# Nanobody mutations against a bacterial cysteine-rich CPXCG protein

Target, a cysteine-rich CPXCG protein or one domain of it: MSDETFDDQDEWRPEDDEAPIVASPGELTPLPYSCAACGEINETQLDLSGGYTQEYVEDCTVCCRPNILTIAVDEESLEVSISNELEYDC

Starting nanobody: QVQLVESGGGLVQAEGSLRLSCLVSGDIKNVLDEGWYRQAPGKQREFVARINNKGKEDYADSVRGRFTISKDNSKKTLYLQMGSLQPEDTAVYYCRLFYYRLYWGQGTQVTVSS

Modelled complex:
């Protein structure tokens, strides 16, 4: 499996070199992140109806470890920033 | 355009230490995380450590407390300080950068002898 790094994840954003992800009002916006426990690429669906600053937990689809996702959306440009970290049961 | 070059691997005795370096060349904005992965012979590549775009460090359970990830933005270098090394840590170590797509280094061999 030495080639898993060049599968569909390398082409998640096919048209952009450095362009940020921009949210679309009224639509879900897919956002990629790397699981903080195993490194596998996951996707979350941003719903702007939840606000311009959101924090929620998703389990990795591969290792099932919970990731805290922190999402901020610029209210003017709708540019999205995402970060994630492992949720420890504390 | 973006290249990752690992160095610092080698042969070390059990309980020894090594520091791996990963030099990032090229300009990248919006990096989401940077990390280290390893692959032992006959096994799948596995996560070792990562640092995200807010500076939060996360570690695989098998290395927590023994390894430390860090970065020096002025030198564009990611580090992995490995302590208390055991033969089970023997692997090719790869640095990885995630910027909406994955960038991998060529790997550096770490061999821990008993």
């Amino acid at each position: 499996m030495s080639d898993e790094t060049f599968d569909d994840q390398d082409e998640w954003r096919p048209e952009d070199d450095e362009a940020p992800i921009v949210a679309s009002p009224g639509e879900l916006t897919p956002l990629p992140y790397s699981c903080a426990a195993c490194g596998e690429i996951n996707e979350t669906q941003l719903d702007l109806s939840g606000g311009y600053t959101q924090e929620y937990v998703e389990d990795c689809t591969v290792c099932c470890r919970p990731n805290i996702l922190t999402i901020a959306v610029d209210e003017e440009s709708l540019e999205v920033s995402i970060s994630n970290e492992l949720e420890y049961d504390c | 355009q973006v290249q990752l070059v690992e160095s610092g691997g080698g042969l070390v005795q059990a309980e020894g230490s090594l520091r791996l370096s990963c030099l990032v060349s090229g300009d990248i904005k919006n990096v989401l995380d940077e990390g280290w992965y390893r692959q032992a012979p006959g096994k799948q590549r596995e996560f070792v450590a990562r640092i995200n775009n807010k500076g939060k460090e996360d570690y695989a359970d098998s290395v927590r407390g023994r390894f430390t990830i860090s970065k020096d933005n002025s030198k564009k270098t990611l580090y992995l300080q490995m302590g208390s090394l055991q033969p089970e840590d023997t692997a090719v170590y790869y640095c990885r950068l995630f910027y909406y797509r994955l960038y991998w280094g060529q790997g550096t061999q770490v061999t821990v002898s008993s």

The site spans target strands around Pro32–Ser34, Ile41 and Ile82–Leu86, the Ala36–Cys38 loop, and a partly acidic loop at Asp17–Ile21. Initially, the binder's CDR2 lies along Ile82–Leu86, its framework covers Ala36–Gly39, and CDR3 meets Pro32–Ser34, Ile41 and the acidic loop.

All structures and binding effects described here are inferred by computation, not observed in experiments. Numbering is sequential along each chain and follows no antibody scheme. Mutations are always in the binder, and each variant is compared with its parent, the best design so far.

## Variant 1

Asp33Leu, Asp58Gln and Leu102Lys come together. In the parent, Asp33 grazes target Ser34, while Asp58 rests on target Ala36 and hydrogen-bonds to Tyr88 and the Leu86 backbone. Leu102 contacts target Ile41 and Asp10.

The variant is far inferior by the score. It has no reliable predicted placement, so contacts cannot show which mutation is responsible.

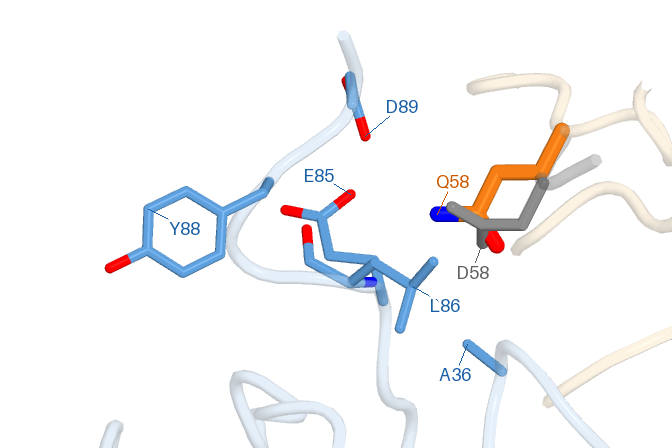
Asp58Gln near target Ala36, Leu86 and Tyr88, with the old side chain gray, the new one orange and target residues blue. Throughout, dashed lines are the polar contacts of just the one model drawn; the text goes by what most predictions agree on, which may be fewer bonds.

## Variant 2

Lys29Tyr and Asp33Asn alter CDR1, where Lys29 has no steady partner and Asp33 only brushes target Ser34.

By the score, this pair is far inferior, and its position on the target is uncertain. The sparse original contacts do not explain so large a loss.

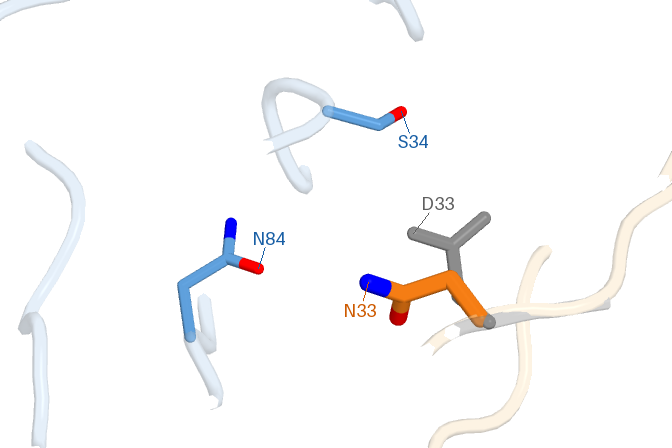
Asp33Asn overlaid on the parent's pose, beside target Ser34 and Asn84.

## Variant 3

Asn30Leu changes a CDR1 residue with no lasting contact, alongside Phe98Asp and Tyr99Asp in CDR3. Phe98 sits against target Pro32, Tyr33, Ser34 and Ile41, and Tyr99 against target Asp17 and Glu18.

The result is far inferior by the score, with no dependable pose. Carboxylates plausibly suit neither a largely nonpolar patch nor an acidic loop, though no mutation is tested alone.

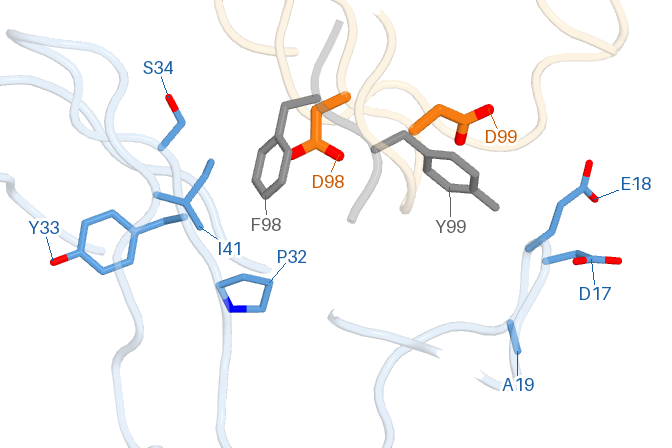
Phe98Asp and Tyr99Asp on the parent's pose, near target Asp17, Glu18, Pro32 and Ile41.

## Variant 4

This variant combines Asp33Phe, Phe98Leu and Leu102Thr. Asp33 lies at the edge of target Ser34, Phe98 covers the target's Pro32/Ile41 patch, and Leu102 also leans on Ile41.

It proves far inferior by the score and cannot be placed with confidence. New bulk at position 33 or reduced CDR3 packing could contribute.

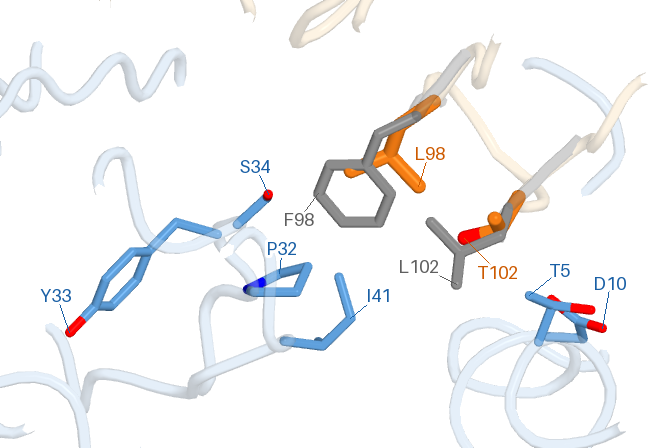
Phe98Leu and Leu102Thr superimposed on the parent's pose, with target Asp10, Pro32 and Ile41.

## Variant 5

Asp33Asn neutralizes the residue beside target Ser34, while Tyr99Phe and Tyr100Phe each remove a hydroxyl. Tyr99 hydrogen-bonds to the target's Glu18 backbone, and Tyr100 touches target Ile21 and Pro32.

These conservative changes leave the design far inferior by the score, without a trustworthy pose. Every variant that alters Asp33 has fared badly, hinting at a role beyond its slight target contact.

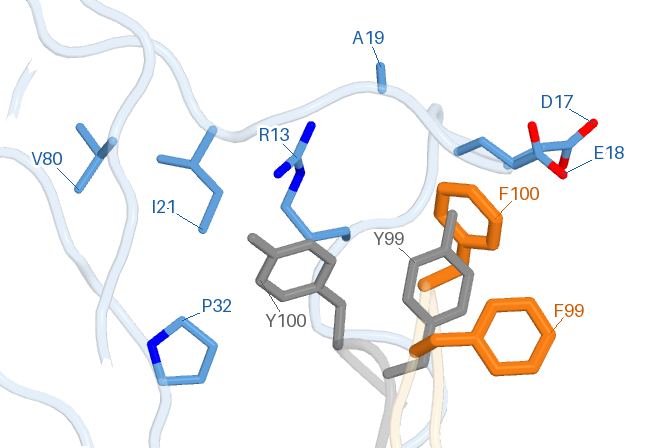
Tyr99Phe and Tyr100Phe laid over the parent's pose, near target Glu18, Ile21 and Pro32.

## Variant 6

Asn53Thr and Lys54Glu in CDR2 accompany Phe98Leu. Asn53 hydrogen-bonds to the target's Ile82 backbone, Lys54 lies against target Ser83, and Phe98 covers the nonpolar patch.

The combination is far inferior by the score, and no clear binding arrangement emerges. Disturbing a backbone bond or adding negative charge against an acidic target may be responsible.

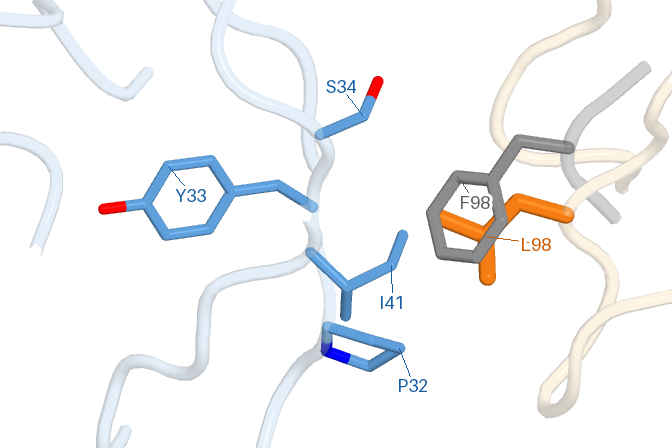
Phe98Leu beside target Pro32, Tyr33, Ser34 and Ile41.

## Variant 7

The mutations are Lys29Glu, Asp33Ser and Tyr99Arg. Lys29 lacks a stable contact, Asp33 skims target Ser34, and Tyr99 meets target Asp17 and Glu18.

Far inferior by the score, the variant has no convincing pose. Arginine might seem suited to the acidic loop, but its effect cannot be separated from the CDR1 changes, including another loss of Asp33.

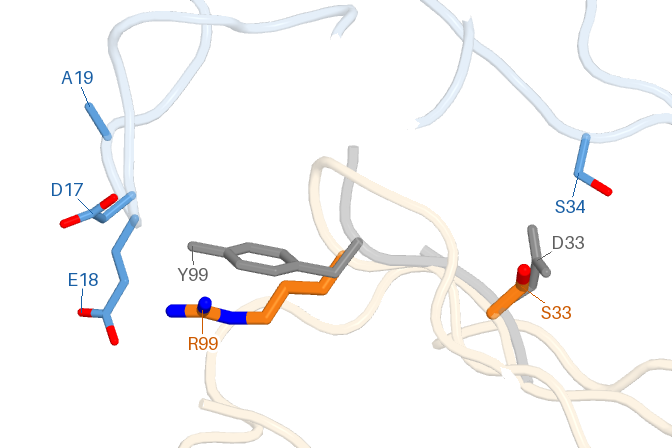
Tyr99Arg and Asp33Ser overlaid on the parent's pose, with target Asp17, Glu18 and Ser34.

## Variant 8

Leu32Val, Asp58Asn and Leu102Glu change one residue in each CDR. Leu32 touches target Ile82, Asp58 meets target Ala36, Leu86 and Tyr88, and Leu102 contacts target Ile41 and Asp10.

This design is superior by the score and becomes the parent. The pose shifts, with Val32, Asn58 and Glu102 still on target Ile82, Ala36 and Ile41, respectively. Positions 58 and 102 lose their hydrogen bonds, while binder Asn52 and Asn53 gain bonds to target Ser83. A better fit along that strand may explain the gain.

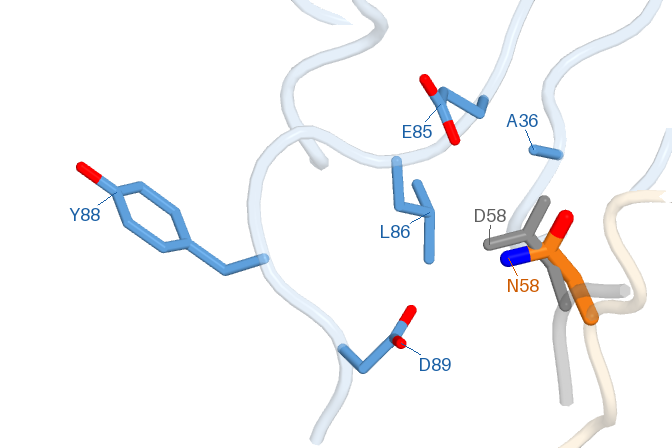
Asp58Asn among target Ala36, Leu86 and Tyr88.

## Variant 9

Asn52Tyr and Lys54Tyr put rings into CDR2, and Asn58Asp restores the original acid. Asn52 hydrogen-bonds to target Ser83 and the Asn84 backbone, Lys54 touches target Ser83, and Asn58 touches target Ala36.

By the score the variant is far inferior, and its placement is unresolved. The tyrosines may crowd the strand where a small amide fits.

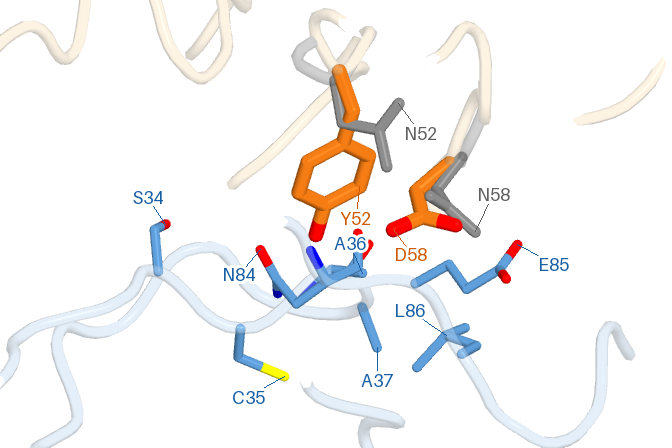
Asn52Tyr and Asn58Asp on the parent's pose, near target Ala36, Asn84 and Leu86.

## Variant 10

Phe98Leu, Glu102Arg and Tyr103Leu all fall in CDR3. The old residues touch the target's Pro32/Ile41 patch, Ile41 and Asp17, respectively.

The outcome is inferior by the score. In a shifted pose, Leu98 and Arg102 keep the same partners, while Leu103 moves to target Trp12. Hydrogen bonds to target Ser83 and Gly39 disappear as CDR1 gains contacts with Glu18 and Pro20, a trade that identifies no single cause.

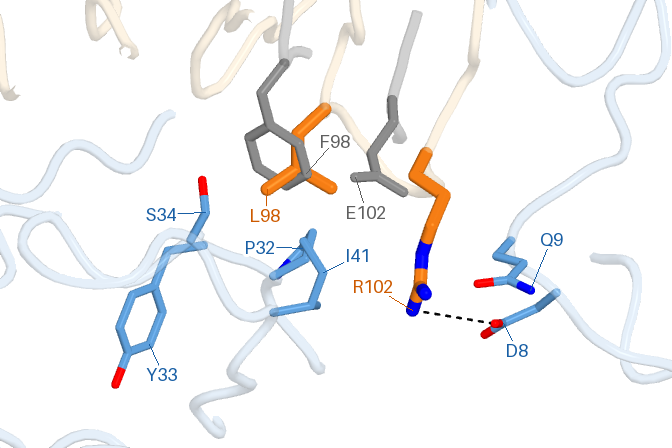
Phe98Leu and Glu102Arg with target Pro32, Tyr33 and Ile41.

## Variant 11

Phe98Leu is now paired with Tyr99Ser. Phe98 occupies the nonpolar patch, and Tyr99 lies against target Glu18, bonding to its backbone.

The pair is superior by the score, and both mutations carry forward. Leu98 retains the patch contacts, Ser99 hydrogen-bonds to target Glu18, and binder Lys29 and Asn30 reach target Pro20. Smaller CDR3 side chains may let the target loop settle against CDR1. The bonds to target Ser83 and Gly39 vanish here too, so their loss alone is unlikely to explain variant 10.

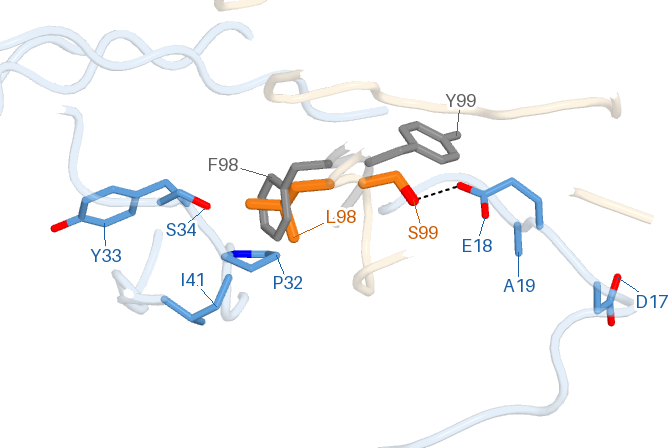
Phe98Leu and Tyr99Ser near target Glu18, Pro32 and Ile41.

## Variant 12

Lys54Arg and Lys56Arg preserve CDR2's positive charges. Lys54 rests on target Ser83, while Lys56 only just reaches target Glu85 and Asp89.

The variant is about level by the score, so the parent stays. Arg54 adds target Thr70 and Arg56 forms a salt bridge with target Glu85, but binder Asn30 loses target Pro20 and Ile21. These effects may cancel.

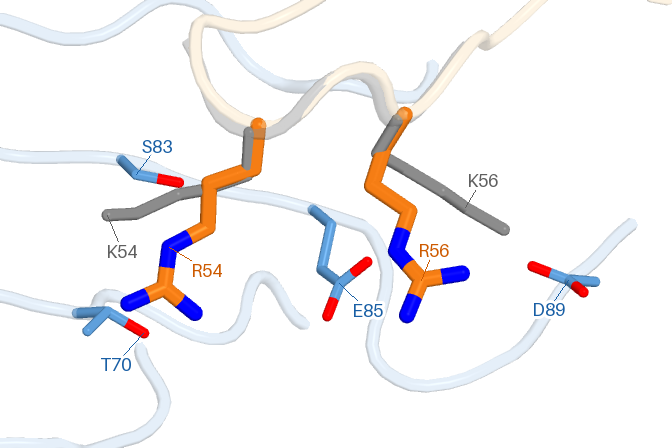
Lys54Arg and Lys56Arg beside target Thr70, Ser83, Glu85 and Asp89.

## Variant 13

Asn53Asp and Ser99Val replace residues that hydrogen-bond to the target's Ile82 backbone and Glu18, respectively.

The design is far inferior by the score. Both bonds are gone: Asp53 merely grazes target Ile82 and Ser83, and Val99 brushes target Pro32. Neither new side chain normally donates a hydrogen bond, a likely reason for the loss, though their shares are unknown.

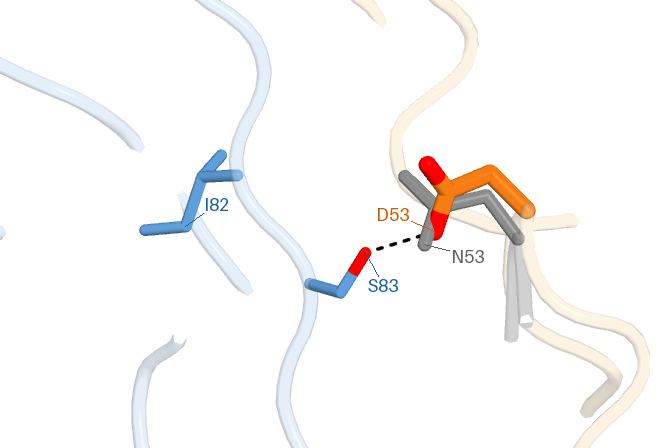
Asn53Asp next to target Ile82 and Ser83.

## Variant 14

Ile28Ala, Lys29Tyr and Tyr100Ile surround the acidic loop. Ile28 touches target Glu18, Lys29 runs along target Glu18–Pro20, and Tyr100 contacts target Glu18 and Ile21.

Superior by the score, this variant becomes the parent. Ala28 nearly loses contact, while Tyr29 and Ile100 keep their predecessors' partners, including position 29's backbone bond to target Glu18. A ring may suit target Pro20, and a compact hydrophobe Ile21, but the contacts alone do not explain the gain.

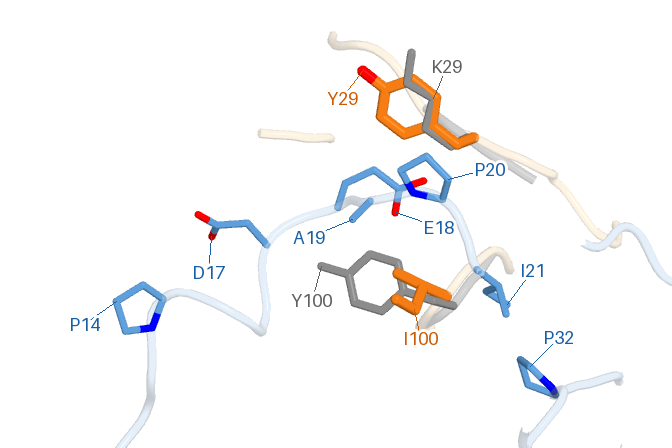
Tyr100Ile and Lys29Tyr around target Glu18, Ala19, Pro20 and Ile21.

## Variant 15

Val32Ile, Lys56Ser and Ile100Phe are combined. In this parent, Val32 touches target Tyr33 and Ile82, Lys56 forms a salt bridge with target Asp89, and Ile100 meets target Glu18 and Ile21.

By the score, the result is inferior. Ser56 touches target Glu85 without a salt bridge, Ile32 trades target Tyr33 for Pro32, and Phe100 trades target Glu18 for Ala19. The lost charge pair or altered packing could be the cost.

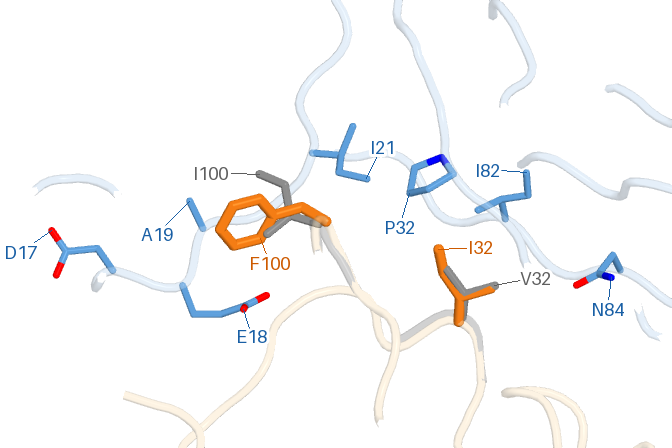
Ile100Phe and Val32Ile with target Ala19, Ile21, Pro32 and Ile82.

## Variant 16

Asn30Arg joins Lys56Arg and Ile100Leu. Asn30 lightly touches target Pro20, Ile21 and Glu79–Ser81, Lys56 pairs with target Asp89, and Ile100 sits on target Glu18 and Ile21.

The variant comes out inferior by the score, although Arg30 forms a salt bridge with target Glu79 and Arg56 with target Glu85 and Asp89. Binder Leu100 and Val2 no longer touch target Glu18, suggesting that this packing may outweigh extra charge pairs.

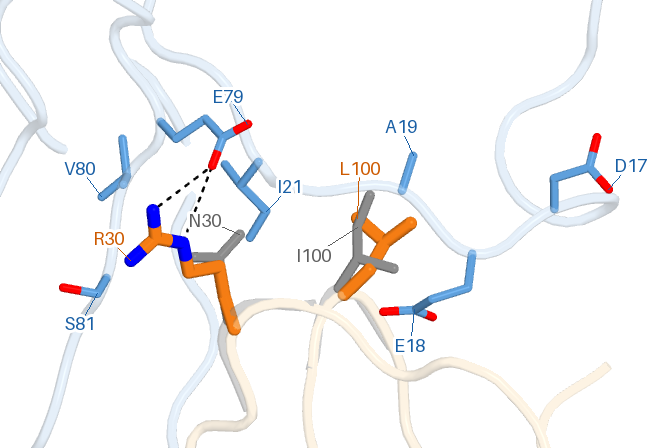
Ile100Leu and Asn30Arg near target Glu18, Ile21 and Glu79.

## Variant 17

The mutations are Arg50Val, Leu98Tyr and Tyr103Ile. Arg50 touches target Ala36 and hydrogen-bonds to Asn84's side chain and backbone. Leu98 covers the nonpolar patch, and Tyr103 bonds to target Glu18.

This set is far inferior by the score. Tyr98 still covers the patch, but Val50 keeps only target Ala36, and Ile103 scarcely reaches target Asp17. Binder Tyr29 also loses its bond to Glu18. Losing polar anchors in both regions probably explains the drop.

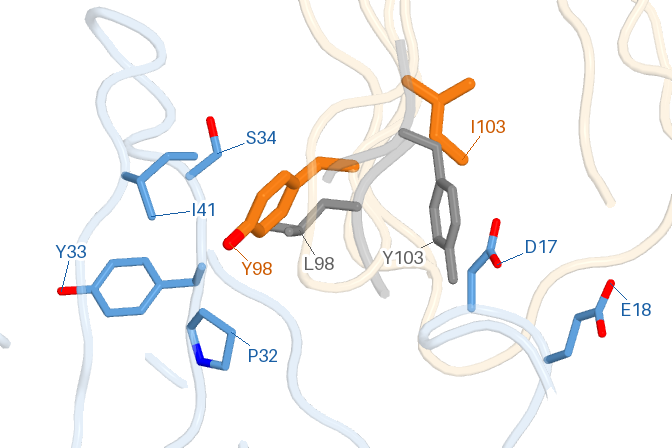
Leu98Tyr and Tyr103Ile beside target Asp17, Glu18, Pro32 and Ile41.

## The best design and what the target wants

Variant 14 is the best overall, far superior to the start by the score, with a confidently predicted interface. It carries Ile28Ala, Lys29Tyr, Leu32Val, Asp58Asn, Phe98Leu, Tyr99Ser, Tyr100Ile and Leu102Glu.

Final sequence: QVQLVESGGGLVQAEGSLRLSCLVSGDAYNVVDEGWYRQAPGKQREFVARINNKGKENYADSVRGRFTISKDNSKKTLYLQMGSLQPEDTAVYYCRLLSIREYWGQGTQVTVSS

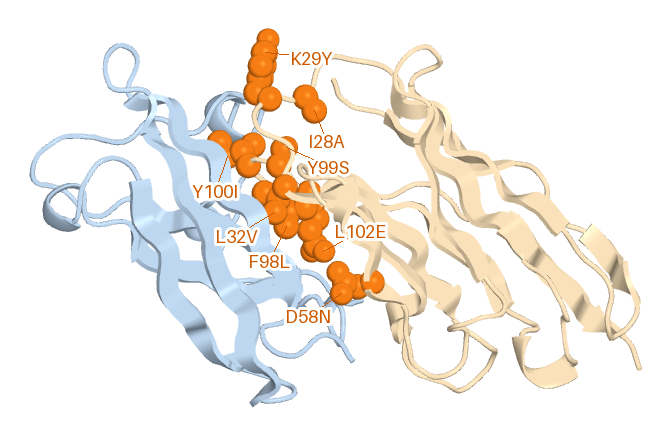
The final complex, with the target pale blue, the binder pale orange and side chains that differ from the start as orange spheres.

The predictions favor hydrogen-bond donors along the target's Ile82–Asn84 strand, supplied by binder Arg50, Asn52 and Asn53, with Lys56 near target Asp89. They favor compact hydrophobes at binder Val32, Leu98 and Ile100, facing target Ile82, Pro32/Ile41 and Ile21. Framework Tyr37 and Phe47, never varied, cover target Ala37–Gly39. Around target Glu18, the preferred binder has a small polar Ser99, a hydrogen-bonding Tyr103 and Tyr29 lying along the loop.

Because mutations come in groups, individual preferences remain inferences. The predictions argue against replacing binder Asp33, crowding CDR2 with rings, putting aspartate at 53, 98 or 99, or giving up packing on target Glu18 for additional salt bridges.